# Tuning an antibody against a NifU domain

The target was a NIF system FeS cluster assembly NifU C-terminal domain-containing protein from Microbacterium, possibly just one domain of the full protein. The binder was an antibody Fv, made of heavy-chain and light-chain variable domains.

Target sequence: MQMMSSLIAEVDAALGGLRTALEAGGYGLSVDDVQPDGTVQLAVTAGSEACEECVMPDDMLVLMAERAISERGLALGGVQLRKDWPGK

Starting antibody: VH: EVQLLESGGGLVQPGGSLRLSCAASGFTIRKAELGWVRQAPGKGLEWVSSIIVVFGLIYYADSVKGRFTISRDNSKNTLYLQMNSLRAEDTAVYYCAKIEYKSGSLFFDYWGQGTLVTVSS VL: DIQMTQSPSSLSASVGDRVTITCRASQYLRFGLNWYQQKPGKAPKLLIYSASRLQSGVPSRFSGSGSGTDFTLTISSLQPEDFATYYCQQMDPFTSTFGQGTKVEIK

Predicted starting complex, target first:
């Protein structure tokens, strides 16, 4: 519990740059969970101003998140992405 | 159709600065992904920088980090490469290119004609 | 950093020959491998993307194969207009590395 809460905060911090970039395109990024096997659960949301024509395929976003986490020195499993699209 | 036109190349001394421009037509750069690729005389292609314009996500080759800055002016539909602290090894033809995503892959499908930068005493 | 090694650096072949150029990546390529042709004084031209997909307008004598770390560009019957330098390239996803190039000369 305690270790997992701290790890979620560390992962969230590692993703700050990516979150800021996605917000420029109208998307939100949040950490749902870090599973016991080290798998990071991410949620991506699209606001009403999301850039529909912008290229950010799931596999690219997963890779960018994995790299941001790794660059912070966190040796976690992988990233799983959930898209929470209101009205889509 | 899609066209890219580089300008701003020339002769500059080591330690100097130069700003390259890439005027785009046939698409809106704000919604695009673009890059700079260079080629030293008689040598191969070297990727320099990429930008995902709407997200402001920017990437540089290690050889140019801290010295080169990619930027854009969406109202002029133009991409820029500011090159500072130039070195002899920066001598090259500089190409602007458009990045495409298709069938799970990324590639450069449209290139400008290139502009020559010569760094020499 | 992903290194791309092309082989050979140059080759000479006759019109009608089958030409094979190889490219090896230092790591598994997640976003495929691309091939470009460049003639003197010209910008590169895309031939193949995603290892094996032929770009529109490229003659069918060009083909690509491979996966993971080992890739091949083949020209099934070399034509005089195929005299050029060929580059492999990876994107990951928006950083990139090119091979050093293979110069194809017509005998």
């Amino acid at each position: 519990m305690q270790m997992m809460s701290s790890l979620i905060a560390e992962v969230d911090a590692a993703l700050g740059g990516l979150r800021t970039a996605l917000e420029a395109g109208g998307y939100g990024l949040s950490v749902d969970d870090v599973q016991p096997d080290g798998t990071v659960q991410l949620a991506v949301t699209a606001g009403s101003e999301a850039c529909e024509e912008c290229v950010m395929p799931d596999d690219m976003l997963v890779l960018m998140a994995e790299r941001a986490i790794s660059e912070r020195g966190l040796a976690l499993g992988g990233v799983q992405l959930r898209k929470d699209w209101p009205g889509k | 159709e899609v066209q890219l036109l580089e300008s701003g190349g020339g002769l500059v001394q080591p330690g100097g600065s130069l700003r390259l421009s890439c005027a785009a037509s046939g698409f809106t750069i704000r919604k695009a992904e673009l890059g700079w690729v260079r080629q030293a005389p008689g040598k191969g292609l070297e990727w320099v920088s990429s930008i995902i314009v709407v997200f402001g996500l920017i990437y540089y080759a290690d050889s140019v980090k801290g010295r080169f800055t990619i930027s854009r002016d969406n109202s002029k539909n133009t991409l820029y490469l500011q090159m500072n602290s130039l070195r002899a090894e920066d001598t090259a033809v500089y190409y602007c290119a458009k990045i495409e995503y298709k069938s799970g892959s990324l590639f450069f499908d449209y290139w400008g004609q290139g502009t020559l930068v010569t760094v020499s005493s | 950093d992903i290194q791309m090694t092309q082989s050979p650096s140059s080759l000479s072949a006759s019109v009608g020959d089958r030409v094979t150029i190889t490219c090896r990546a230092s790591q598994y390529l997640r976003f495929g491998l691309n091939w470009y042709q460049q003639k003197p004084g010209k910008a590169p031209k895309l031939l193949i993307y995603s290892a094996s997909r032929l770009q529109s307008g490229v003659p069918s004598r060009f083909s690509g194969s491979g996966s993971g770390t080992d890739f091949t560009l083949t020209i099934s019957s070399l034509q005089p207009e195929d005299f050029a330098t060929y580059y492999c390239q990876q994107m990951d996803p928006f950083t990139s590395t090119f091979g050093q190039g293979t110069k194809v000369e017509i005998k």

Residues are numbered sequentially along each chain, not by an antibody scheme. The site on the target included a helical patch around Ala21, Leu22 and Gly25, the strand residue Tyr27, and a loop from Cys51 to Pro57. That loop led into a helix bearing Asp59, Met60, Leu63, Met64, Glu66 and Arg67. The starting antibody's heavy chain covered the patch and loop and reached the target's Met60, while its light chain lay along the later helix.

All structures and effects described here came from computation, with nothing measured at the bench. Each trial made one mutation in the best design so far and was compared with that design.

## 1. Heavy-chain Lys31 to Leu

Changing heavy-chain Lys31 to Leu, in CDR-H1, weakened predicted binding. The lysine had only grazed the target's Glu53, and the leucine variant could not be placed reliably on the target. Losing a positive charge near that acidic residue may have mattered.

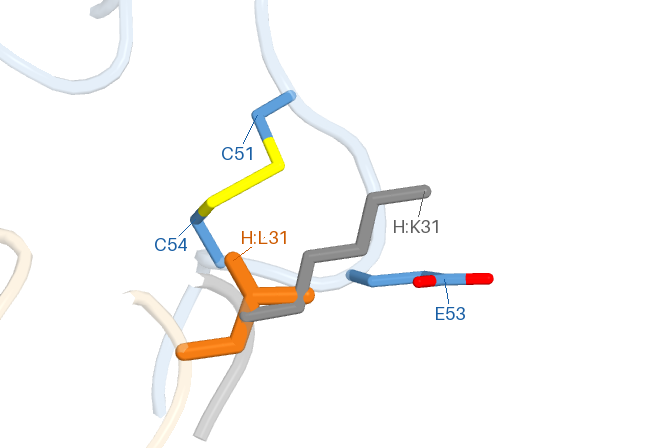
Heavy-chain Lys31 to Leu near Cys51, Glu53 and Cys54, with the old side chain gray, the new one orange and target residues blue. Each close-up shows one of several predicted models, with close polar atoms joined by dashes; the text goes by what most predictions agree on, which may be fewer bonds.

## 2. Heavy-chain Lys31 to Arg

Heavy-chain Lys31 to Arg gave a poorer predicted binder. Arginine kept the positive charge, yet its binding mode was also uncertain. Charge alone therefore could not explain the preference, and lysine's slim, flexible shape may have suited the space by the target's Glu53. Lys31 stayed.

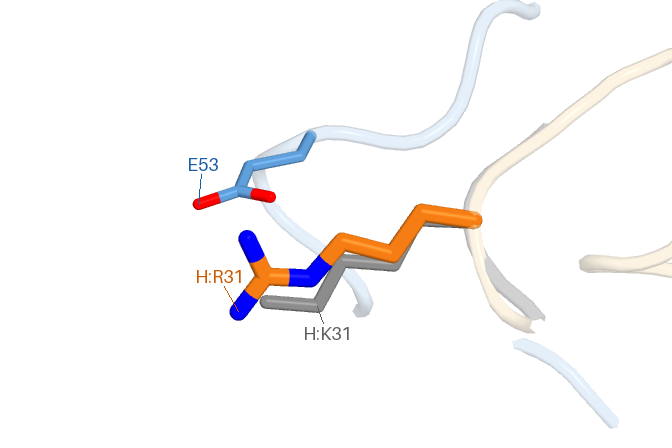
Heavy-chain Lys31 to Arg near the target's Glu53, with the variant laid onto the earlier design's pose.

## 3. Heavy-chain Glu33 to Tyr

Heavy-chain Glu33 to Tyr, also in CDR-H1, was predicted to be advantageous. The glutamate had made no consistent contact, whereas tyrosine lightly touched the target's Val55, Met56 and Pro57. An aromatic ring plausibly suited this nonpolar stretch better than an acid did. The mutation was carried forward.

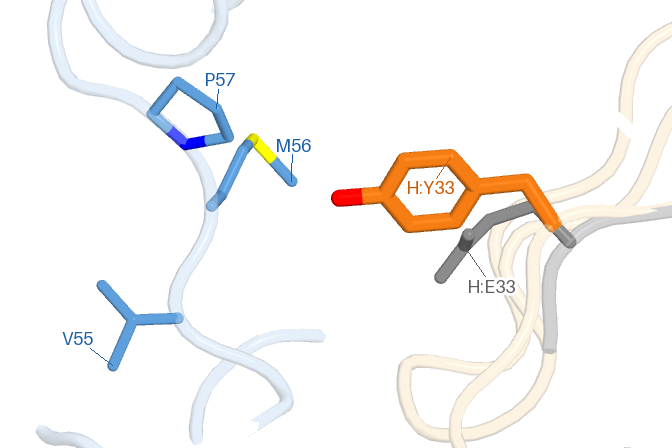
Heavy-chain Glu33 to Tyr beside the target's Val55, Met56 and Pro57.

## 4. Heavy-chain Tyr33 to Asn

Predicted binding was much weaker with heavy-chain Tyr33 changed to Asn. Tyrosine's light contact with the target's Val55, Met56 and Pro57 gave way to a complex with no dependable arrangement. A short polar amide was probably a poor substitute for the ring.

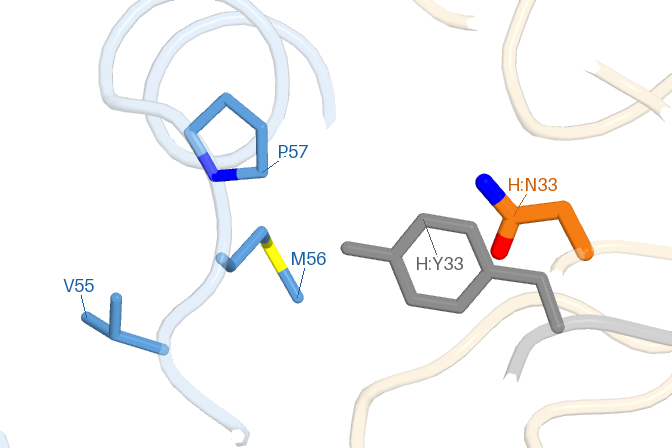
Heavy-chain Tyr33 to Asn beside the target's Val55, Met56 and Pro57.

## 5. Heavy-chain Tyr33 to Pro

Heavy-chain Tyr33 to Pro was predicted to be severely damaging, and again the binding mode was unclear. Proline is nonpolar, but it has little reach and constrains the backbone. Together, the variants suggested that a large ring was useful for meeting the target's loop, so Tyr33 remained.

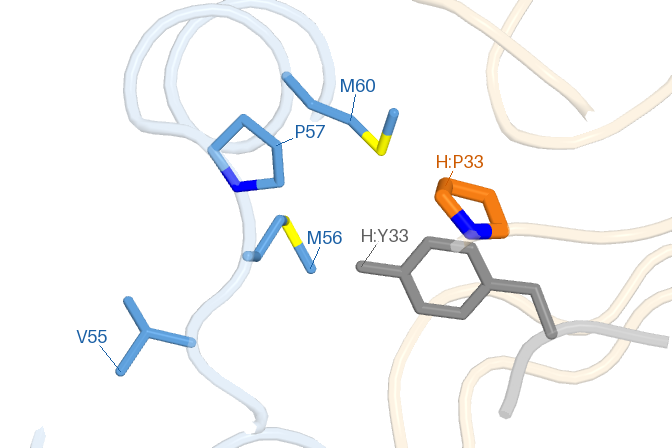
Heavy-chain Tyr33 to Pro, with the target's Val55, Met56, Pro57 and Met60.

## 6. Heavy-chain Phe55 to Tyr

Heavy-chain Phe55 to Tyr, in CDR-H2, strengthened predicted binding. Both rings rested against the target's Ala21, Leu22, Gly25, Tyr27 and Met56, but tyrosine added a hydrogen bond to the backbone of the target's Cys54. Its hydroxyl apparently found a partner without sacrificing the nonpolar fit. The best design so far now held heavy-chain Tyr33 and Tyr55.

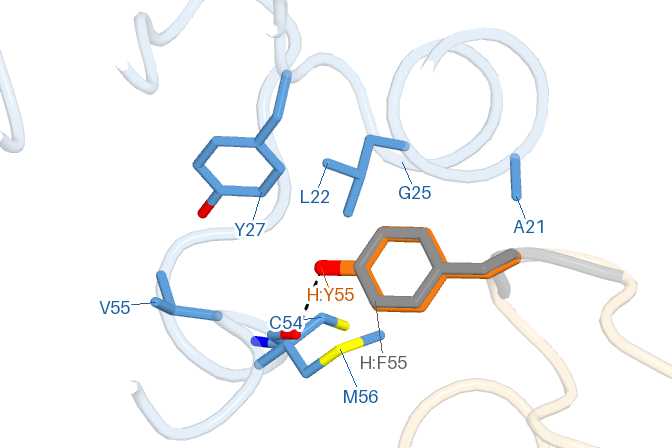
Heavy-chain Phe55 to Tyr among the target's Ala21, Leu22, Gly25, Tyr27, Cys54, Val55 and Met56.

## 7. Light-chain Phe31 to Leu

Light-chain Phe31 to Leu, in CDR-L1, made a much poorer predicted binder. Phenylalanine had spanned the target's Met60 and Leu63, but leucine reached only Leu63. Other antibody residues picked up the target's Met64, while heavy-chain Lys31 and Tyr55 lost the target's Cys54 and Tyr27, respectively. The broad ring may have helped seat the whole antibody, and it was retained.

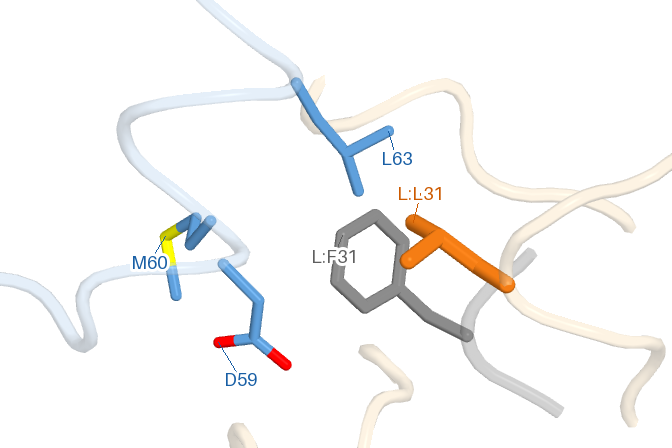
Light-chain Phe31 to Leu by the target's Asp59, Met60 and Leu63.

## 8. Heavy-chain Val54 to Asn

With heavy-chain Val54 changed to Asn in CDR-H2, predicted binding became far weaker. Both side chains lay against the target's Cys54, so the local contacts did not explain the drop. Burying a polar amide could have been costly, and light-chain Arg30 also came close to the like-charged Arg67 of the target. Valine stayed.

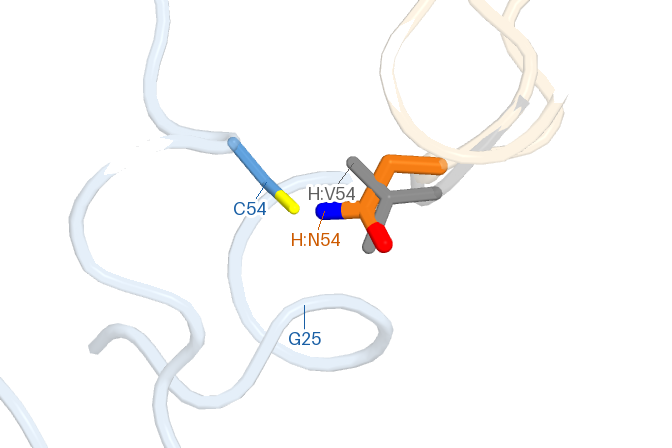
Heavy-chain Val54 to Asn near the target's Gly25 and Cys54.

## 9. Heavy-chain Tyr55 to Pro

Heavy-chain Tyr55 to Pro was predicted to be very damaging. Proline met only the target's Ala24, giving up tyrosine's broad packing and its hydrogen bond. The antibody shifted, and new contacts with the target's Cys54 and Met64 did not compensate. This suggested that the ring had been an anchor, though proline may also have distorted the loop.

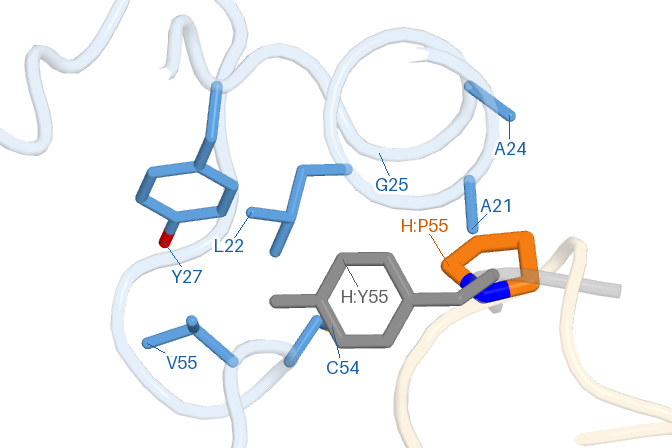
Heavy-chain Tyr55 to Pro, with the target's Ala21, Leu22, Ala24, Gly25, Tyr27, Cys54 and Val55.

## 10. Heavy-chain Val54 to Ser

A much poorer predicted binder came from heavy-chain Val54 to Ser. Serine still lay against the target's Cys54 and even hydrogen-bonded to its backbone. Heavy-chain Arg30 gained a salt bridge to the target's Glu53, and heavy-chain Tyr55 a hydrogen bond to the backbone of the target's Met56.

However, that tyrosine lost the target's Gly25 and Tyr27, and heavy-chain Lys31 lost the target's Cys54. With both polar replacements faring badly, valine's nonpolar, branched shape seemed more valuable than extra polar bonds.

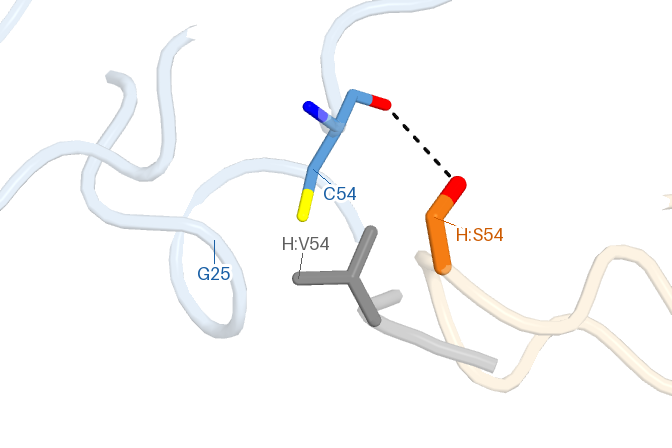
Heavy-chain Val54 to Ser near the target's Gly25 and Cys54.

## 11. Light-chain Asp92 to Tyr

Light-chain Asp92 to Tyr, in CDR-L3, greatly weakened predicted binding. Tyrosine kept the backbone hydrogen bond to the target's Arg67 and settled against that residue and Leu63, but could not replace aspartate's salt bridge to the arginine. Heavy-chain contacts with the target's Cys54 and Tyr27 also slipped. Either the lost charge or the added bulk could have been responsible, and Asp92 was kept.

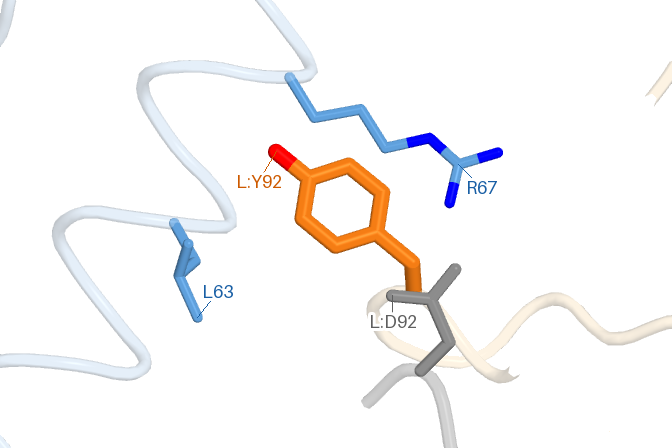
Light-chain Asp92 to Tyr beside the target's Leu63 and Arg67.

## 12. Light-chain Arg30 to Tyr

Light-chain Arg30 to Tyr, in CDR-L1, was predicted to be highly damaging. Arginine had lain against the target's Leu63, whereas tyrosine lay against the target's Arg67. Heavy-chain Tyr55 gained a hydrogen bond to the backbone of the target's Met56. Uncovering Leu63 may have hurt, but these changes did not clearly account for so large a loss. The arginine remained.

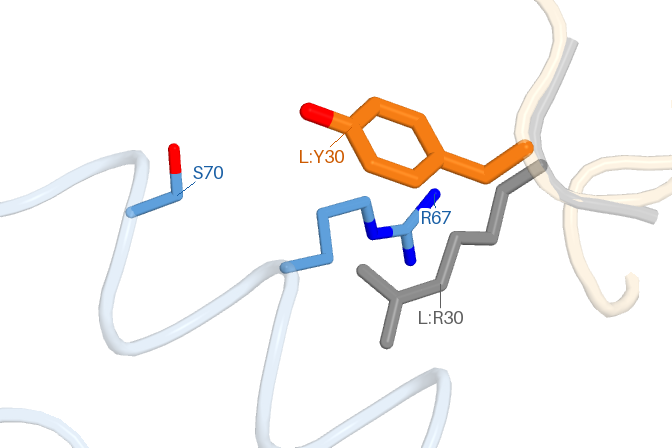
Light-chain Arg30 to Tyr near the target's Arg67 and Ser70, with the old binder laid onto the new pose.

## 13. Heavy-chain Tyr55 to Leu

Predicted binding was far weaker after heavy-chain Tyr55 to Leu. Leucine still met the target's Ala21, Leu22, Tyr27 and Met56, but lost Gly25 and the hydrogen bond to Cys54. A flat ring can lie close to a glycine, which has no side chain in the way. This pocket seemed to favor both that shape and the hydroxyl, and tyrosine stayed.

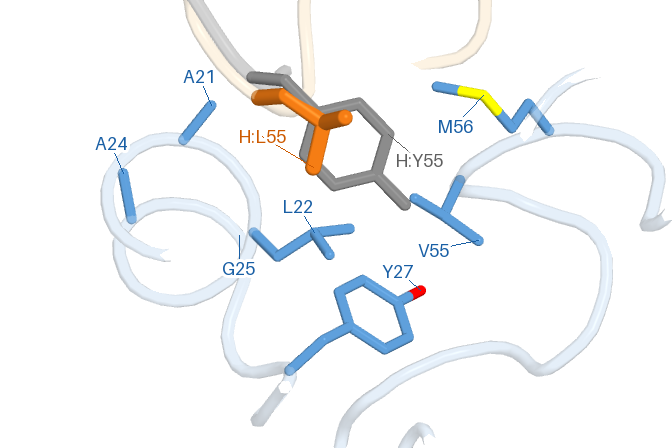
Heavy-chain Tyr55 to Leu among the target's Ala21, Leu22, Ala24, Gly25, Tyr27, Val55 and Met56.

## 14. Light-chain Pro93 to Trp

Changing light-chain Pro93 to Trp, in CDR-L3, produced a far poorer predicted binder. Proline had only brushed the target's Met64 and Arg67, while tryptophan pressed against Met60, Leu63 and Met64. The heavy chain gained contacts with the target's Met56 and Met64, but its Tyr55 lost the target's Tyr27. Despite the extra packing, the larger side chain may have disturbed the fit or removed useful loop stiffness. Proline was retained.

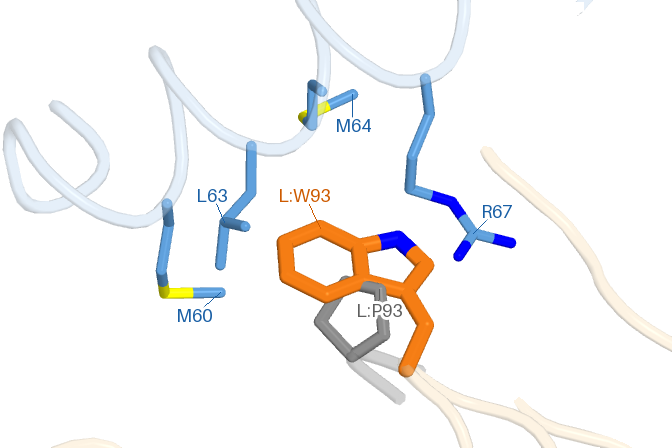
Light-chain Pro93 to Trp by the target's Met60, Leu63, Met64 and Arg67.

## 15. Heavy-chain Tyr59 to Phe

Heavy-chain Tyr59 to Phe, in CDR-H2, was predicted to be tolerated, with essentially no change. Either ring just skimmed the target's Met64, so the hydroxyl appeared to contribute little. Light-chain Pro93 and Phe94 gained contacts with the target's Leu63 and Met64, respectively, to no net benefit. The mutation was not carried forward.

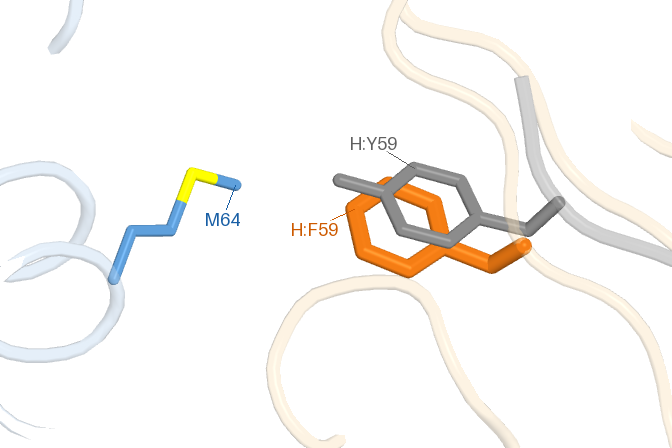
Heavy-chain Tyr59 to Phe next to the target's Met64.

## 16. Heavy-chain Arg30 to Met

Heavy-chain Arg30 to Met, in CDR-H1, left predicted binding much weaker. Arginine had made glancing contact with the target's Cys51 and Cys54, and methionine made no lasting contact. So small a difference hardly explained the result, although a positive charge near the target's acidic Glu53 may have helped. Arginine stayed.

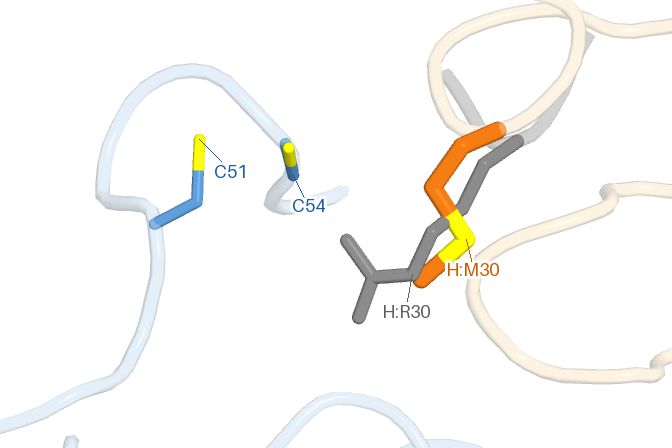
Heavy-chain Arg30 to Met near the target's Cys51 and Cys54.

## 17. Heavy-chain Ile52 to Trp

Heavy-chain Ile52 to Trp, in CDR-H2, made predicted binding much stronger. Isoleucine had scarcely reached the target's Met56, whereas tryptophan lay against Met56, Pro57 and Met60. Its broad ring probably filled spare room where the target's loop met the helix.

Heavy-chain Tyr55 and Leu57 gained packing with the target's Cys54 and Met64, respectively. Light-chain Pro93 took over contact with the target's Met60 from light-chain Phe94. Light-chain Asp92 lost its salt bridge to the target's Arg67, so that bridge was evidently dispensable in this fit. The mutation was kept.

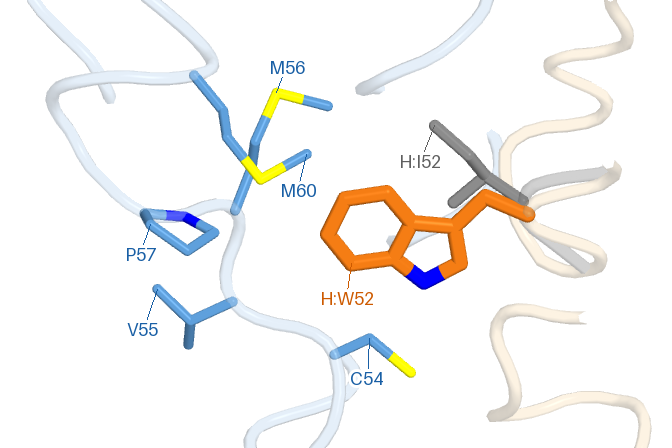
Heavy-chain Ile52 to Trp with the target's Cys54, Val55, Met56, Pro57 and Met60.

## What this target wants

The best design overall combined heavy-chain Glu33 to Tyr, Phe55 to Tyr and Ile52 to Trp. It was a far better predicted binder than the start, with a confidently modelled interface.

Final antibody: VH: EVQLLESGGGLVQPGGSLRLSCAASGFTIRKAYLGWVRQAPGKGLEWVSSIWVVYGLIYYADSVKGRFTISRDNSKNTLYLQMNSLRAEDTAVYYCAKIEYKSGSLFFDYWGQGTLVTVSS VL: DIQMTQSPSSLSASVGDRVTITCRASQYLRFGLNWYQQKPGKAPKLLIYSASRLQSGVPSRFSGSGSGTDFTLTISSLQPEDFATYYCQQMDPFTSTFGQGTKVEIK

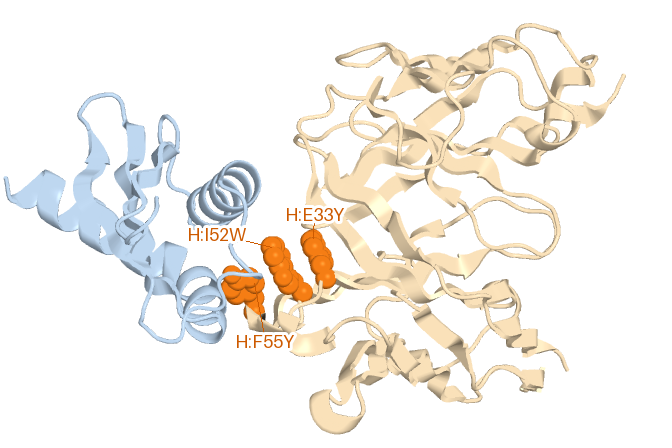
The final complex, with the target pale blue, the binder pale orange and side chains that differ from the start shown as orange spheres.

The predictions favored aromatic rings over the target's nonpolar center. Heavy-chain Tyr55 filled the pocket by the target's Leu22 and Tyr27 while hydrogen-bonding to its loop backbone. Heavy-chain Trp52 and Tyr33 and light-chain Phe31 converged on the target's Met60. Heavy-chain Tyr101 and Leu106 met that methionine too, though neither was varied.

Around this core, the predictions favored nonpolar heavy-chain Val54 against the target's Cys54 and compact light-chain Pro93 against the helix. They also favored keeping the charged rim of heavy-chain Arg30 and Lys31 and light-chain Arg30 and Asp92. In the final model, heavy-chain Lys31 formed a salt bridge with the target's Glu53, and light-chain Arg30 formed one with the target's Glu66.

The changes to avoid, by these predictions, were shrinking the core rings, making heavy-chain position 54 polar, and forcing large rings into light-chain positions 30, 92 or 93. Added bulk paid off where the heavy chain had only loosely covered the target's Met56 and Pro57, and a new contact alone never guaranteed stronger predicted binding.